# Minibinder design against a Prevotella amnii DUF4878 protein

The target was the DUF4878 domain-containing protein from Prevotella amnii.

Target sequence: MYRHHKTAFFIAALLLTMLTNCGTNNNKASKYEQEAAKKAQYYYEQLLKGHYTYCIKGEFRSQHLPVSYQKQLKLNLEKFSKARFKDQAKIDSITISNTSALTKDSIVNVYLVLHRANKTKDQIIARMIKYKNRWLML

Starting minibinder: MLSEEEFADYVDEAQDLIMELVDSGKVKTSDEAEEEVRKYARKKGISEDDIELILYVLRRFIILLLPQ

In silico complex, binder last:
């Protein structure tokens, strides 16, 4: 069926991208990129643990949100989490797989792998910006 | 500018829209889901600033729901 074909196609495409990147770039993350990656991992871990205040404070645009809006953000995150992260889809851990820096914009793309309780893995891209000496999520 | 109550209602509507689109297979990426929310909110006459705030509230879980 198409599920196996699509899975194999995604793996092949990912490997080609990784090979091109590894073959032409420094594939070791700089200290700058490592700091961004650790903060991205931290914010998503807090989100999954239900510690929404910490992840909201890590949002670049939330720096000016009124307190009443932050309470609404928390309620909506709780609703979404309950609806979508039940036992089998529950995310057990998040690991850092790669980074790429956008040299002149203080932006680092952090590639995180979500390890689910049902043994499946998903990848997300956390775009991080360094603003006033803090790493925040875009 | 939306009131606190109006904002909460539109966030709820957008959440329901995202879940419908994902469950029906009409969107497959986070970018597609965000664009559909923008289209819907614009049709409601919601200002661009308020649309961005609605999406900002929902962005992290859109990403987790529709990973790359």
């Amino acid at each position: 069926m198409y599920r196996h074909h699509k899975t194999a196609f995604f793996i092949a495409a990912l490997l080609l991208t990784m090979l091109t990147n590894c073959g032409t770039n420094n594939n070791k993350a700089s200290k700058y990129e490592q700091e961004a990656a650790k903060k991205a991992q931290y914010y998503y871990e807090q989100l999954l643990k239900g510690h929404y205040t910490y992840c909201i404070k890590g949002e670049f645009r939330s720096q000016h949100l009124p307190v009443s809006y932050q309470k609404q953000l928390k309620l909506n995150l709780e609703k979404f989490s309950k609806a979508r992260f039940k036992d089998q889809a529950k995310i057990d851990s998040i690991t850092i797989s790669n980074t790429s820096a956008l040299t002149k914009d203080s932006i680092v793309n952090v590639y995180l792998v979500l390890h689910r309780a049902n043994k499946t893995k998903d990848q997300i891209i956390a775009r991080m910006i360094k603003y006033k000496n803090r790493w925040l999520m875009l | 500018m939306l009131s606190e109550e109006e904002f909460a209602d539109y966030v709820d509507e957008a959440q329901d829209l995202i879940m419908e689109l994902v469950d029906s297979g009409k969107v497959k990426t986070s970018d597609e889901a965000e664009e559909e929310v923008r289209k819907y909110a614009r049709k409601k006459g919601i200002s661009e600033d308020d649309i961005e705030l609605i999406l900002y509230v929902l962005r992290r879980f859109i990403i987790l729901l529709l990973p790359q």

All structures and binding outcomes described here were predicted by computation, and none was measured in an experiment.

## The C-terminal tail and the end of helix 3

The first trial made Gln68→Met at the binder's C-terminus and gave a poorer predicted binder than the starting design. Gln68 had rested against target Ile125 and shared a backbone-to-backbone hydrogen bond with target Gln123, whereas the variant could not be placed reliably. Methionine offers the same backbone groups, so the contacts did not explain the loss. The starting design remained the template, meaning the best design so far, on which each trial was built and against which it was judged.

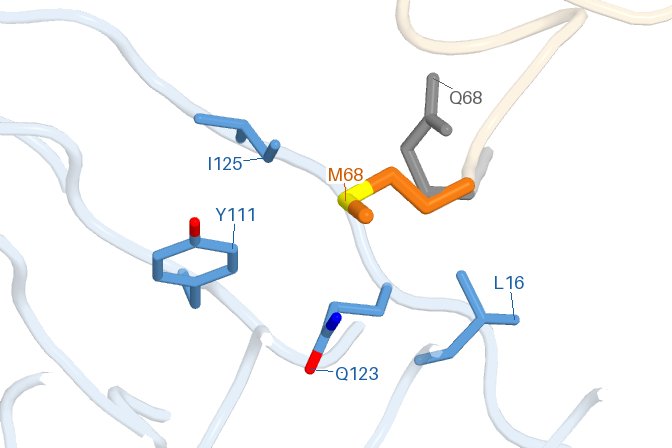
Gln68→Met near target Tyr111, Gln123 and Ile125, with the old side chain in gray, the new one in orange and target residues in blue. In every panel, a dashed line is a polar contact in that particular model; the text counts only contacts that most of the models share.

Leu64→Val, near the end of binder helix 3, was predicted to impair binding and was dropped. Leucine had nestled among target Tyr44, Phe85 and Leu114, with its backbone hydrogen-bonded to target Arg116. No dependable pose emerged for the variant. Valine is shorter and branches close to the backbone, so it may have failed to fill this hydrophobic pocket.

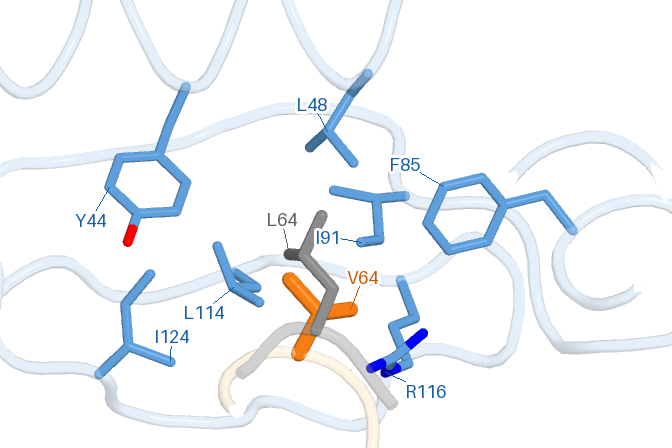
Leu64→Val among target Tyr44, Phe85, Leu114 and Arg116.

## Helices 1 and 3 and the adjoining tail

The next trial combined Ile18→Val and Asp23→Leu in helix 1 with Arg59→Gly in helix 3, and predicted binding was greatly reduced. Binder Asp23 had formed a salt bridge with target Arg84, while Arg59 only grazed target Leu138 and Ile18 had no regular partner. The variant's position on the target was uncertain. Losing the charge pair or putting a flexible glycine in a helix could each have been costly, but their effects could not be separated.

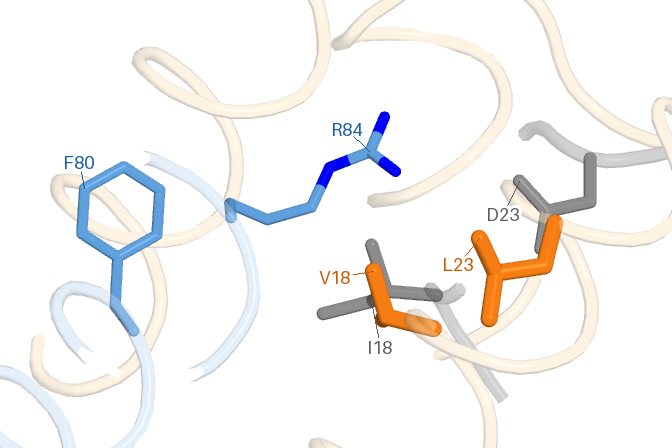
Asp23→Leu and Ile18→Val, shown with target Phe80 and Arg84.

Tyr56→Lys in helix 3 was predicted to be harmful. The tyrosine had lain against target Glu59, Arg61, Ser62 and Leu65, hydrogen-bonding to Glu59 and the backbone of Ser62. The lysine variant gave no trustworthy complex. A flexible, positively charged side chain may have been ill suited to a partly nonpolar site beside target Arg61.

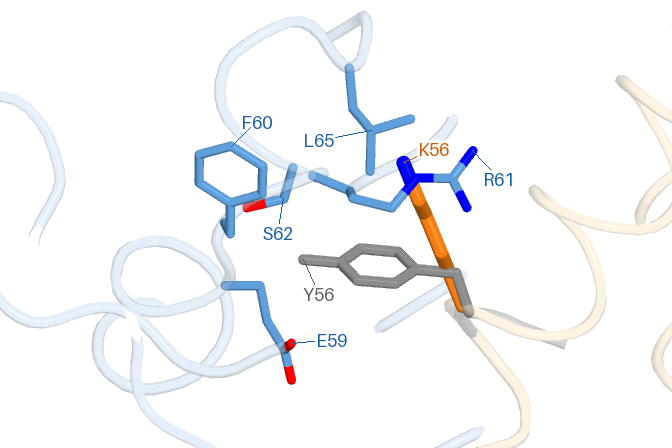
Tyr56→Lys, superimposed on the template's pose, beside target Glu59, Arg61, Ser62 and Leu65.

With Pro67→Lys in the tail, predicted binding was reduced, and the template again stayed as it was. Proline had sat against target Asp122. Although lysine could in principle pair with that acid, the variant found no convincing placement. Proline's rigid ring may have helped hold the tail in shape along the target's strand.

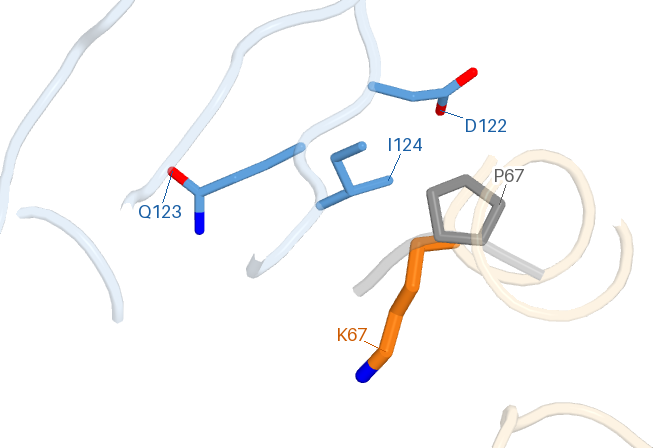
Pro67→Lys, overlaid on the template's pose, next to target Asp122, Gln123 and Ile124.

Val22→Ala in helix 1 produced a better predicted binder, which became the template. Neither residue touched the target consistently, and elsewhere binder Phe61 lost its contacts with target Ser81 and Phe85, so the interface offered no clear explanation. Alanine favors helices more than valine does, and the benefit may have arisen within the binder's own fold.

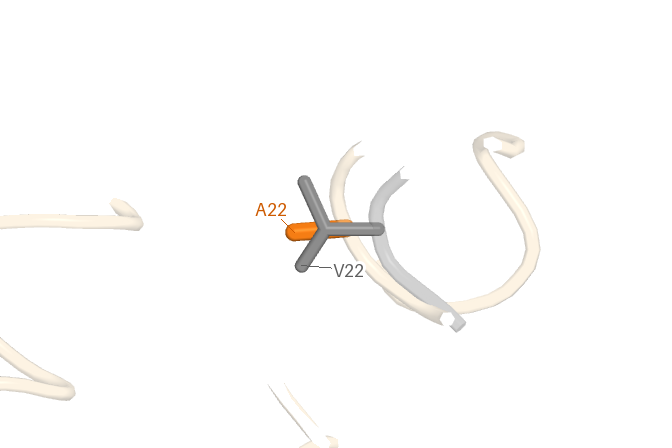
Val22→Ala, with no target residue near enough to be drawn.

## The middle of the interface and its flanks

Asp12→Gly and Gln15→Arg in helix 1, together with Arg60→Lys in helix 3, were predicted to impair binding severely. Binder Asp12 had paired with target Lys79, and Gln15 had hydrogen-bonded to target Asn76. Binder Arg60 had made a salt bridge with target Glu59 and hydrogen bonds to target Tyr44 and the Leu138 backbone. The variant could not be positioned with confidence. Lysine keeps the charge but lacks arginine's broad hydrogen-bonding head, although any of the edits could have caused the loss.

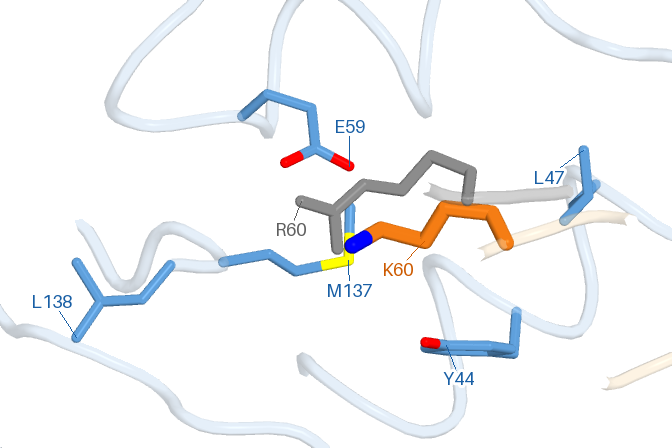
Arg60→Lys among target Tyr44, Glu59, Met137 and Leu138.

A trial of Glu4→Tyr in helix 1 with Leu53→Thr and Arg60→Phe in helix 3 yielded a poorer predicted binder and was set aside. Binder Tyr4 kept the contact with target Ser68 and added Tyr69 and Gln72. Thr53 met target Leu65 and Tyr69, where the template's leucine had made no lasting contact. Phe60 lay against target Tyr44, Leu47, Leu77 and Met137, among others, but gave up arginine's salt bridge and hydrogen bonds. The added packing may not have repaid those polar interactions, though no edit was tested alone.

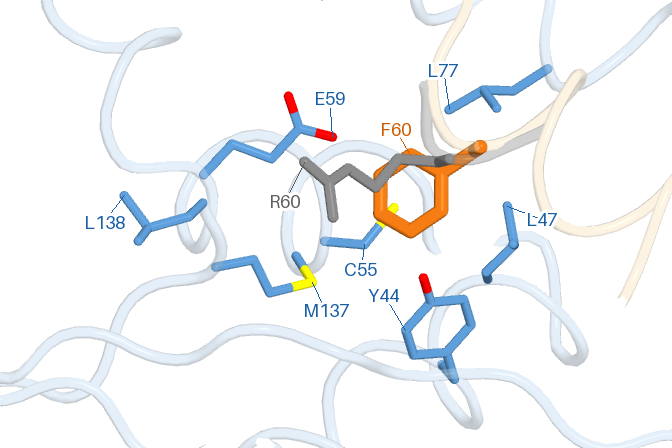
Arg60→Phe among target Tyr44, Leu47, Glu59, Leu77 and Met137.

Predicted binding was sharply reduced when Phe61→Tyr, Ile63→Val and Leu64→Met were made together in helix 3. In the template, these positions had respectively touched target Phe80, target Ile124, and the target pocket of Tyr44, Leu47 and Phe85. The variant had no reliable pose. Bringing a hydroxyl onto this nonpolar surface was one possible cause, but this trial could not single it out.

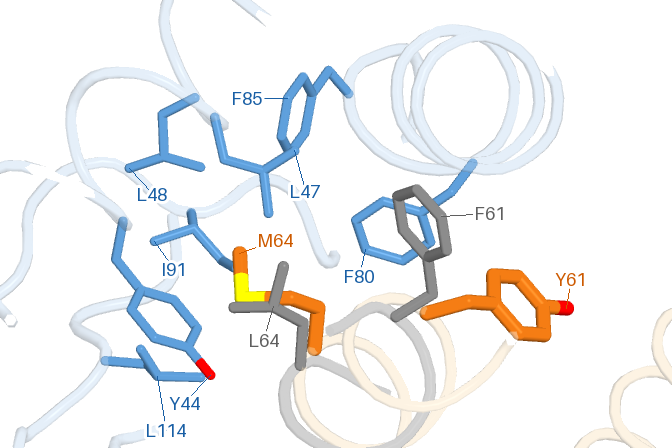
Leu64→Met and Phe61→Tyr near target Tyr44, Leu47, Phe80 and Phe85.

Asp31→Glu in helix 2, with Leu53→Ile and Phe61→Val in helix 3, was predicted to improve binding greatly, and all three edits entered the template. Binder position 31 had no steady partner before or after. Ile53 gained a contact with target Tyr69, and Val61 met target Phe80 as phenylalanine had. A smaller residue at 61 may have let the helix seat more comfortably, but the credit belonged to the set.

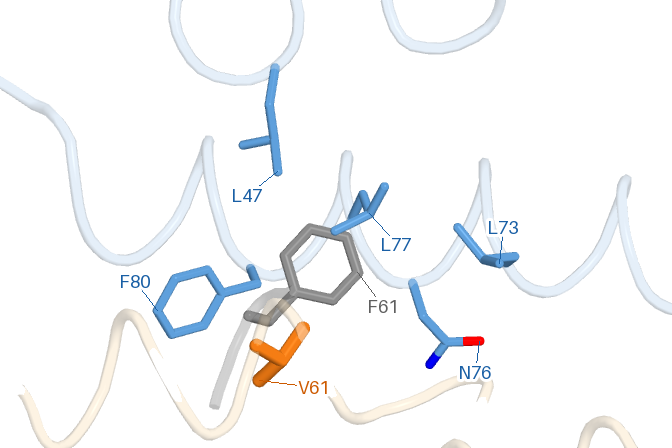
Phe61→Val near target Leu73, Asn76, Leu77 and Phe80.

Tyr56→Leu in helix 3 was predicted to be helpful and was carried forward. Leucine stayed against target Arg61, Ser62 and Leu65, while giving up tyrosine's contact with target Glu59 and its hydrogen bond to the Ser62 backbone. Elsewhere, binder Ala8 reached target Gln72, and binder Arg60 lost some packing. The hydrogen bond was apparently dispensable, and a compact, uncharged side chain seemed to fit this patch better than tyrosine or lysine.

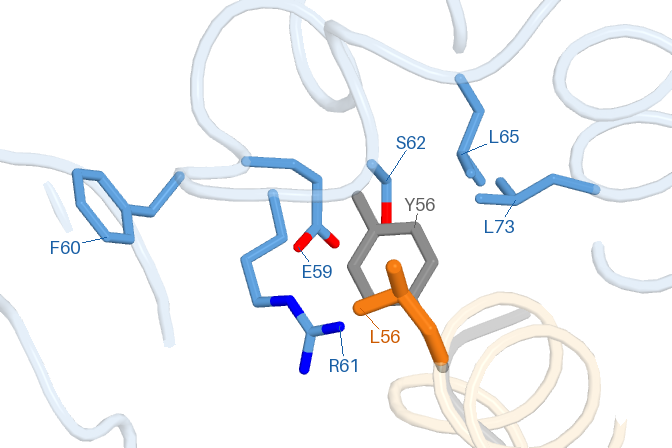
Tyr56→Leu beside target Glu59, Arg61, Ser62 and Leu65.

## The face along the target helix from Ser68 to Arg84

Combining Phe7→Ile and Gln15→Met in helix 1 with the reversion Glu31→Asp in helix 2 gave a poorer predicted binder. Ile7 kept target Tyr69 but lost Gln72. Met15 traded hydrogen bonds to target Asn76 for packing against Phe80 and Arg84, while binder position 31 stayed out of steady contact. The binder shifted, and its Asp12 lost hydrogen bonds to target Gln72 and Asn76. Disruption of this polar network plausibly contributed, without any one edit being shown responsible.

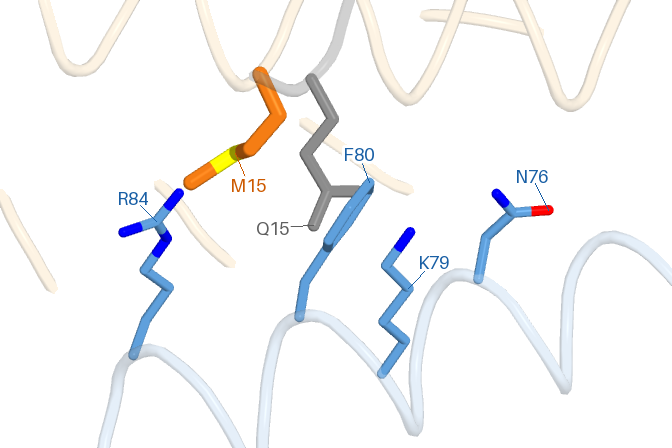
Gln15→Met near target Asn76, Lys79, Phe80 and Arg84.

Val61→Tyr in helix 3 was predicted to be very harmful. Valine had fitted against target Leu77 and Phe80, whereas tyrosine touched Phe85 instead. On helix 1, binder Ala8 lost target Gln72, and Asp12 lost its hydrogen bonds to target Gln72 and Asn76. The ring was probably too bulky for both helices to sit well, a reading consistent with both earlier combinations that changed position 61.

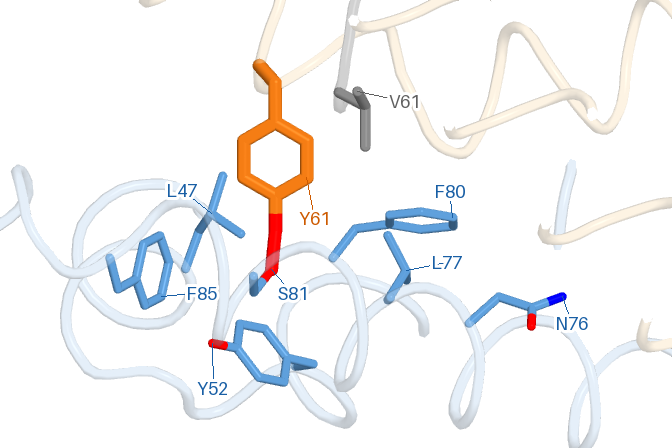
Val61→Tyr among target Leu77, Phe80, Ser81 and Phe85.

After Glu4→Asp at the start of helix 1, predicted binding was essentially unchanged, and the template kept glutamate. Both acids touched target Ser68 and hydrogen-bonded to it, suggesting that the shorter side chain had enough reach at this edge of the interface.

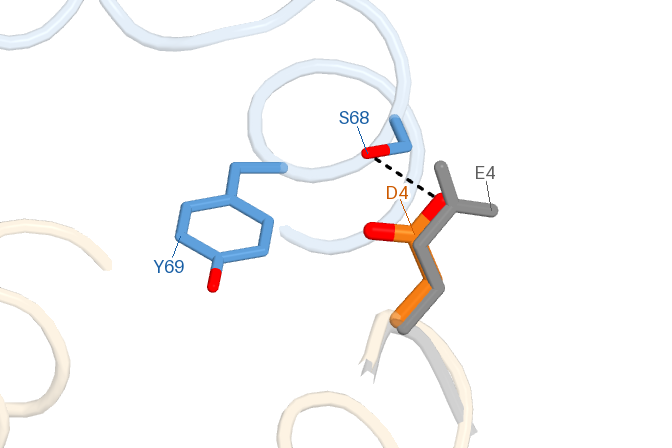
Glu4→Asp beside target Ser68 and Tyr69.

Phe7→Leu, one turn further along, was predicted to impair binding. Leucine still met target Tyr69 and Gln72, but binder Ala8, Val11 and Asp12 all lost their interactions with Gln72. New contacts, including a salt bridge from binder Asp12 to target Lys79, evidently did not compensate. The broad aromatic ring may have positioned helix 1 better than an aliphatic side chain, which also fitted the trial containing Ile7.

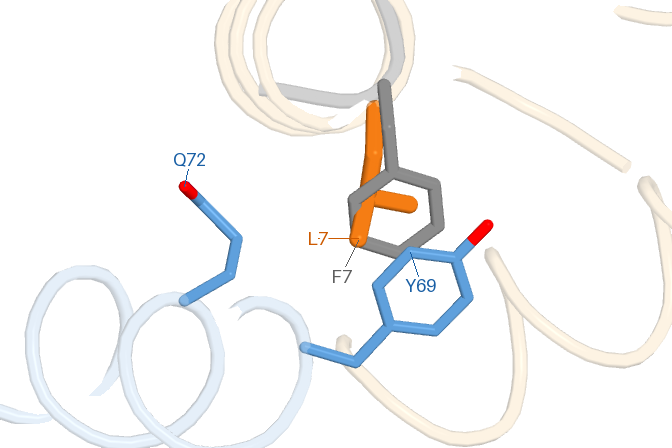
Phe7→Leu against target Tyr69 and Gln72.

## The interface edges and the pocket at target Tyr44

Gln68→Ile in the tail was predicted to be harmless but brought no clear gain, so it was not kept. Isoleucine preserved the backbone hydrogen bond to target Gln123 and the packing against Gln123 and Ile125, and it added target Tyr111. The glutamine amide therefore seemed unnecessary, although why methionine had fared worse remained unexplained.

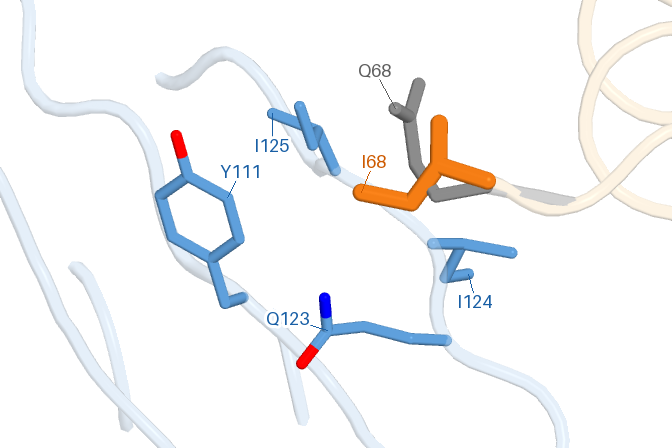
Gln68→Ile near target Tyr111, Gln123 and Ile125.

Leu2→Arg in the N-terminal loop, with Ile53→Val and Leu65→Val in helix 3, made a much poorer predicted binder. Binder Leu2 had only brushed target Tyr69, and arginine found no steady partner. Val53 kept target Tyr69 and added target Leu65, while binder Val65 still touched target Phe80. Elsewhere, binder Val61 lost target Leu77, and Ala8 and Asp12 lost target Gln72. Trimming two hydrophobic side chains may have altered how the binder sat, but the contacts did not readily account for so large a drop.

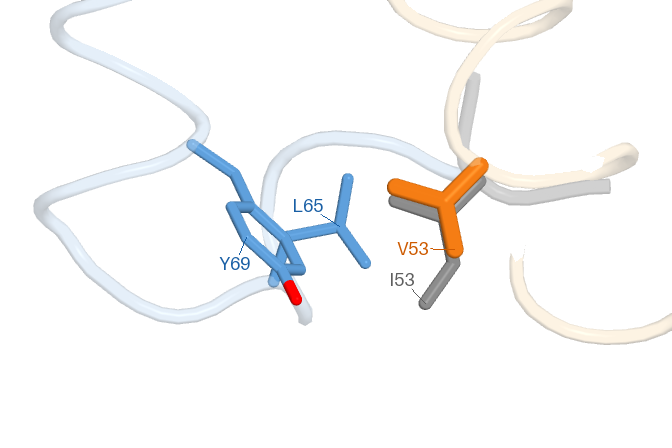
Ile53→Val beside target Leu65 and Tyr69.

Met19→Val in helix 1 left predicted binding about the same, and methionine stayed. Valine retained the contact with target Phe80 but no longer reached target Arg84, suggesting that methionine's extra length contributed little.

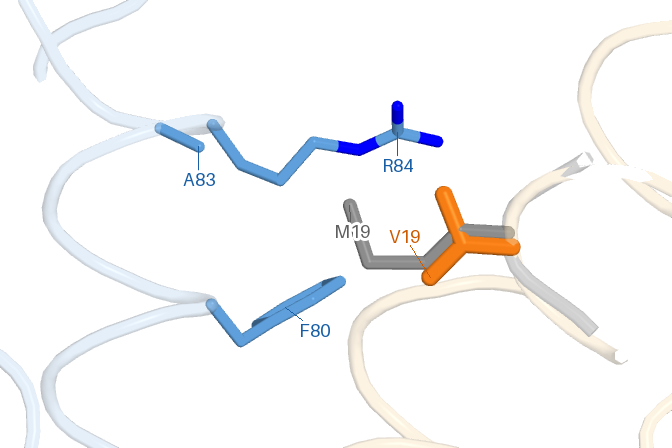
Met19→Val near target Phe80, Ala83 and Arg84.

With Leu64→Met in helix 3, the design was neither a better nor a poorer predicted binder, and the edit was not adopted. Methionine touched the same target residues as leucine: Tyr44, Leu47, Phe80 and Phe85. The pocket appeared to accept either of these longer nonpolar side chains, unlike valine. That made Met64 a less likely cause of the earlier loss alongside Tyr61 and Val63, although the template had since changed.

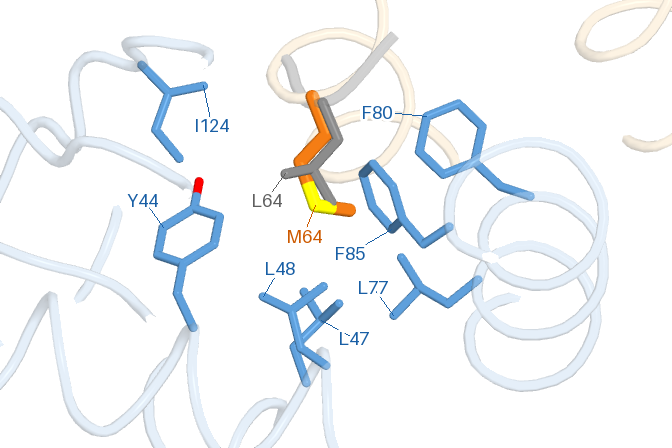
Leu64→Met among target Tyr44, Leu47, Phe80 and Phe85.

## The interface as a whole

The best design carried Val22→Ala, Asp31→Glu, Leu53→Ile, Tyr56→Leu and Phe61→Val. It was a far better predicted binder than the start, and its interface was modelled with confidence.

Final minibinder: MLSEEEFADYVDEAQDLIMELADSGKVKTSEEAEEEVRKYARKKGISEDDIEIILLVLRRVIILLLPQ

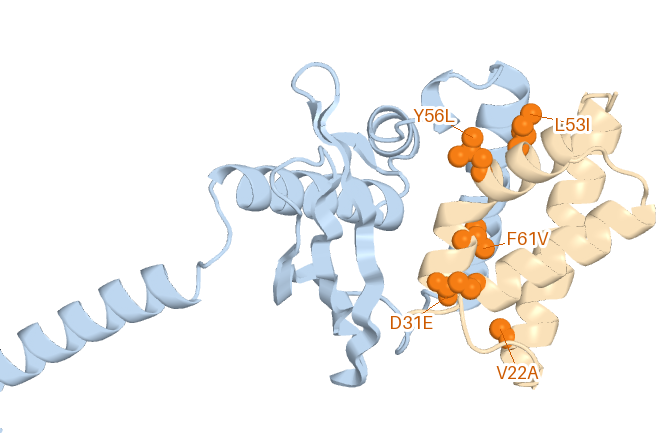
The final complex, with the target in pale blue, the binder in pale orange and side chains that differ from the start as orange spheres.

On binder helix 3, the predictions favored nonpolar side chains of well-matched size: a small valine at 61 against target Leu77 and Phe80, leucine or methionine at 64 in the pocket by target Tyr44 and Phe85, and leucine at 56 beside target Arg61 and Leu65. Isoleucine at 53, against target Tyr69, and arginine at 60, linking target Glu59, Tyr44 and Leu138, also belonged to the favored arrangement, though both positions were varied only in combinations.

On helix 1, they favored phenylalanine at 7 against target Tyr69 and Gln72, and alanine at 22, away from the contact surface. The best design also kept Asp12 and Gln15 as hydrogen-bonding partners for target Asn76, and Asp16 and Asp23 opposite target Lys79 and Arg84, although none was tested alone. In the tail, proline at 67 was preferred to lysine. Aspartate at 4, valine at 19 and isoleucine at 68 were tolerated.

The predictions argued against tyrosine at binder position 61, valine at 64, lysine at 56, leucine at 7 and methionine at 68. More tentatively, they disfavored trading the polar interactions of Gln15 or Arg60 for additional hydrophobic contact.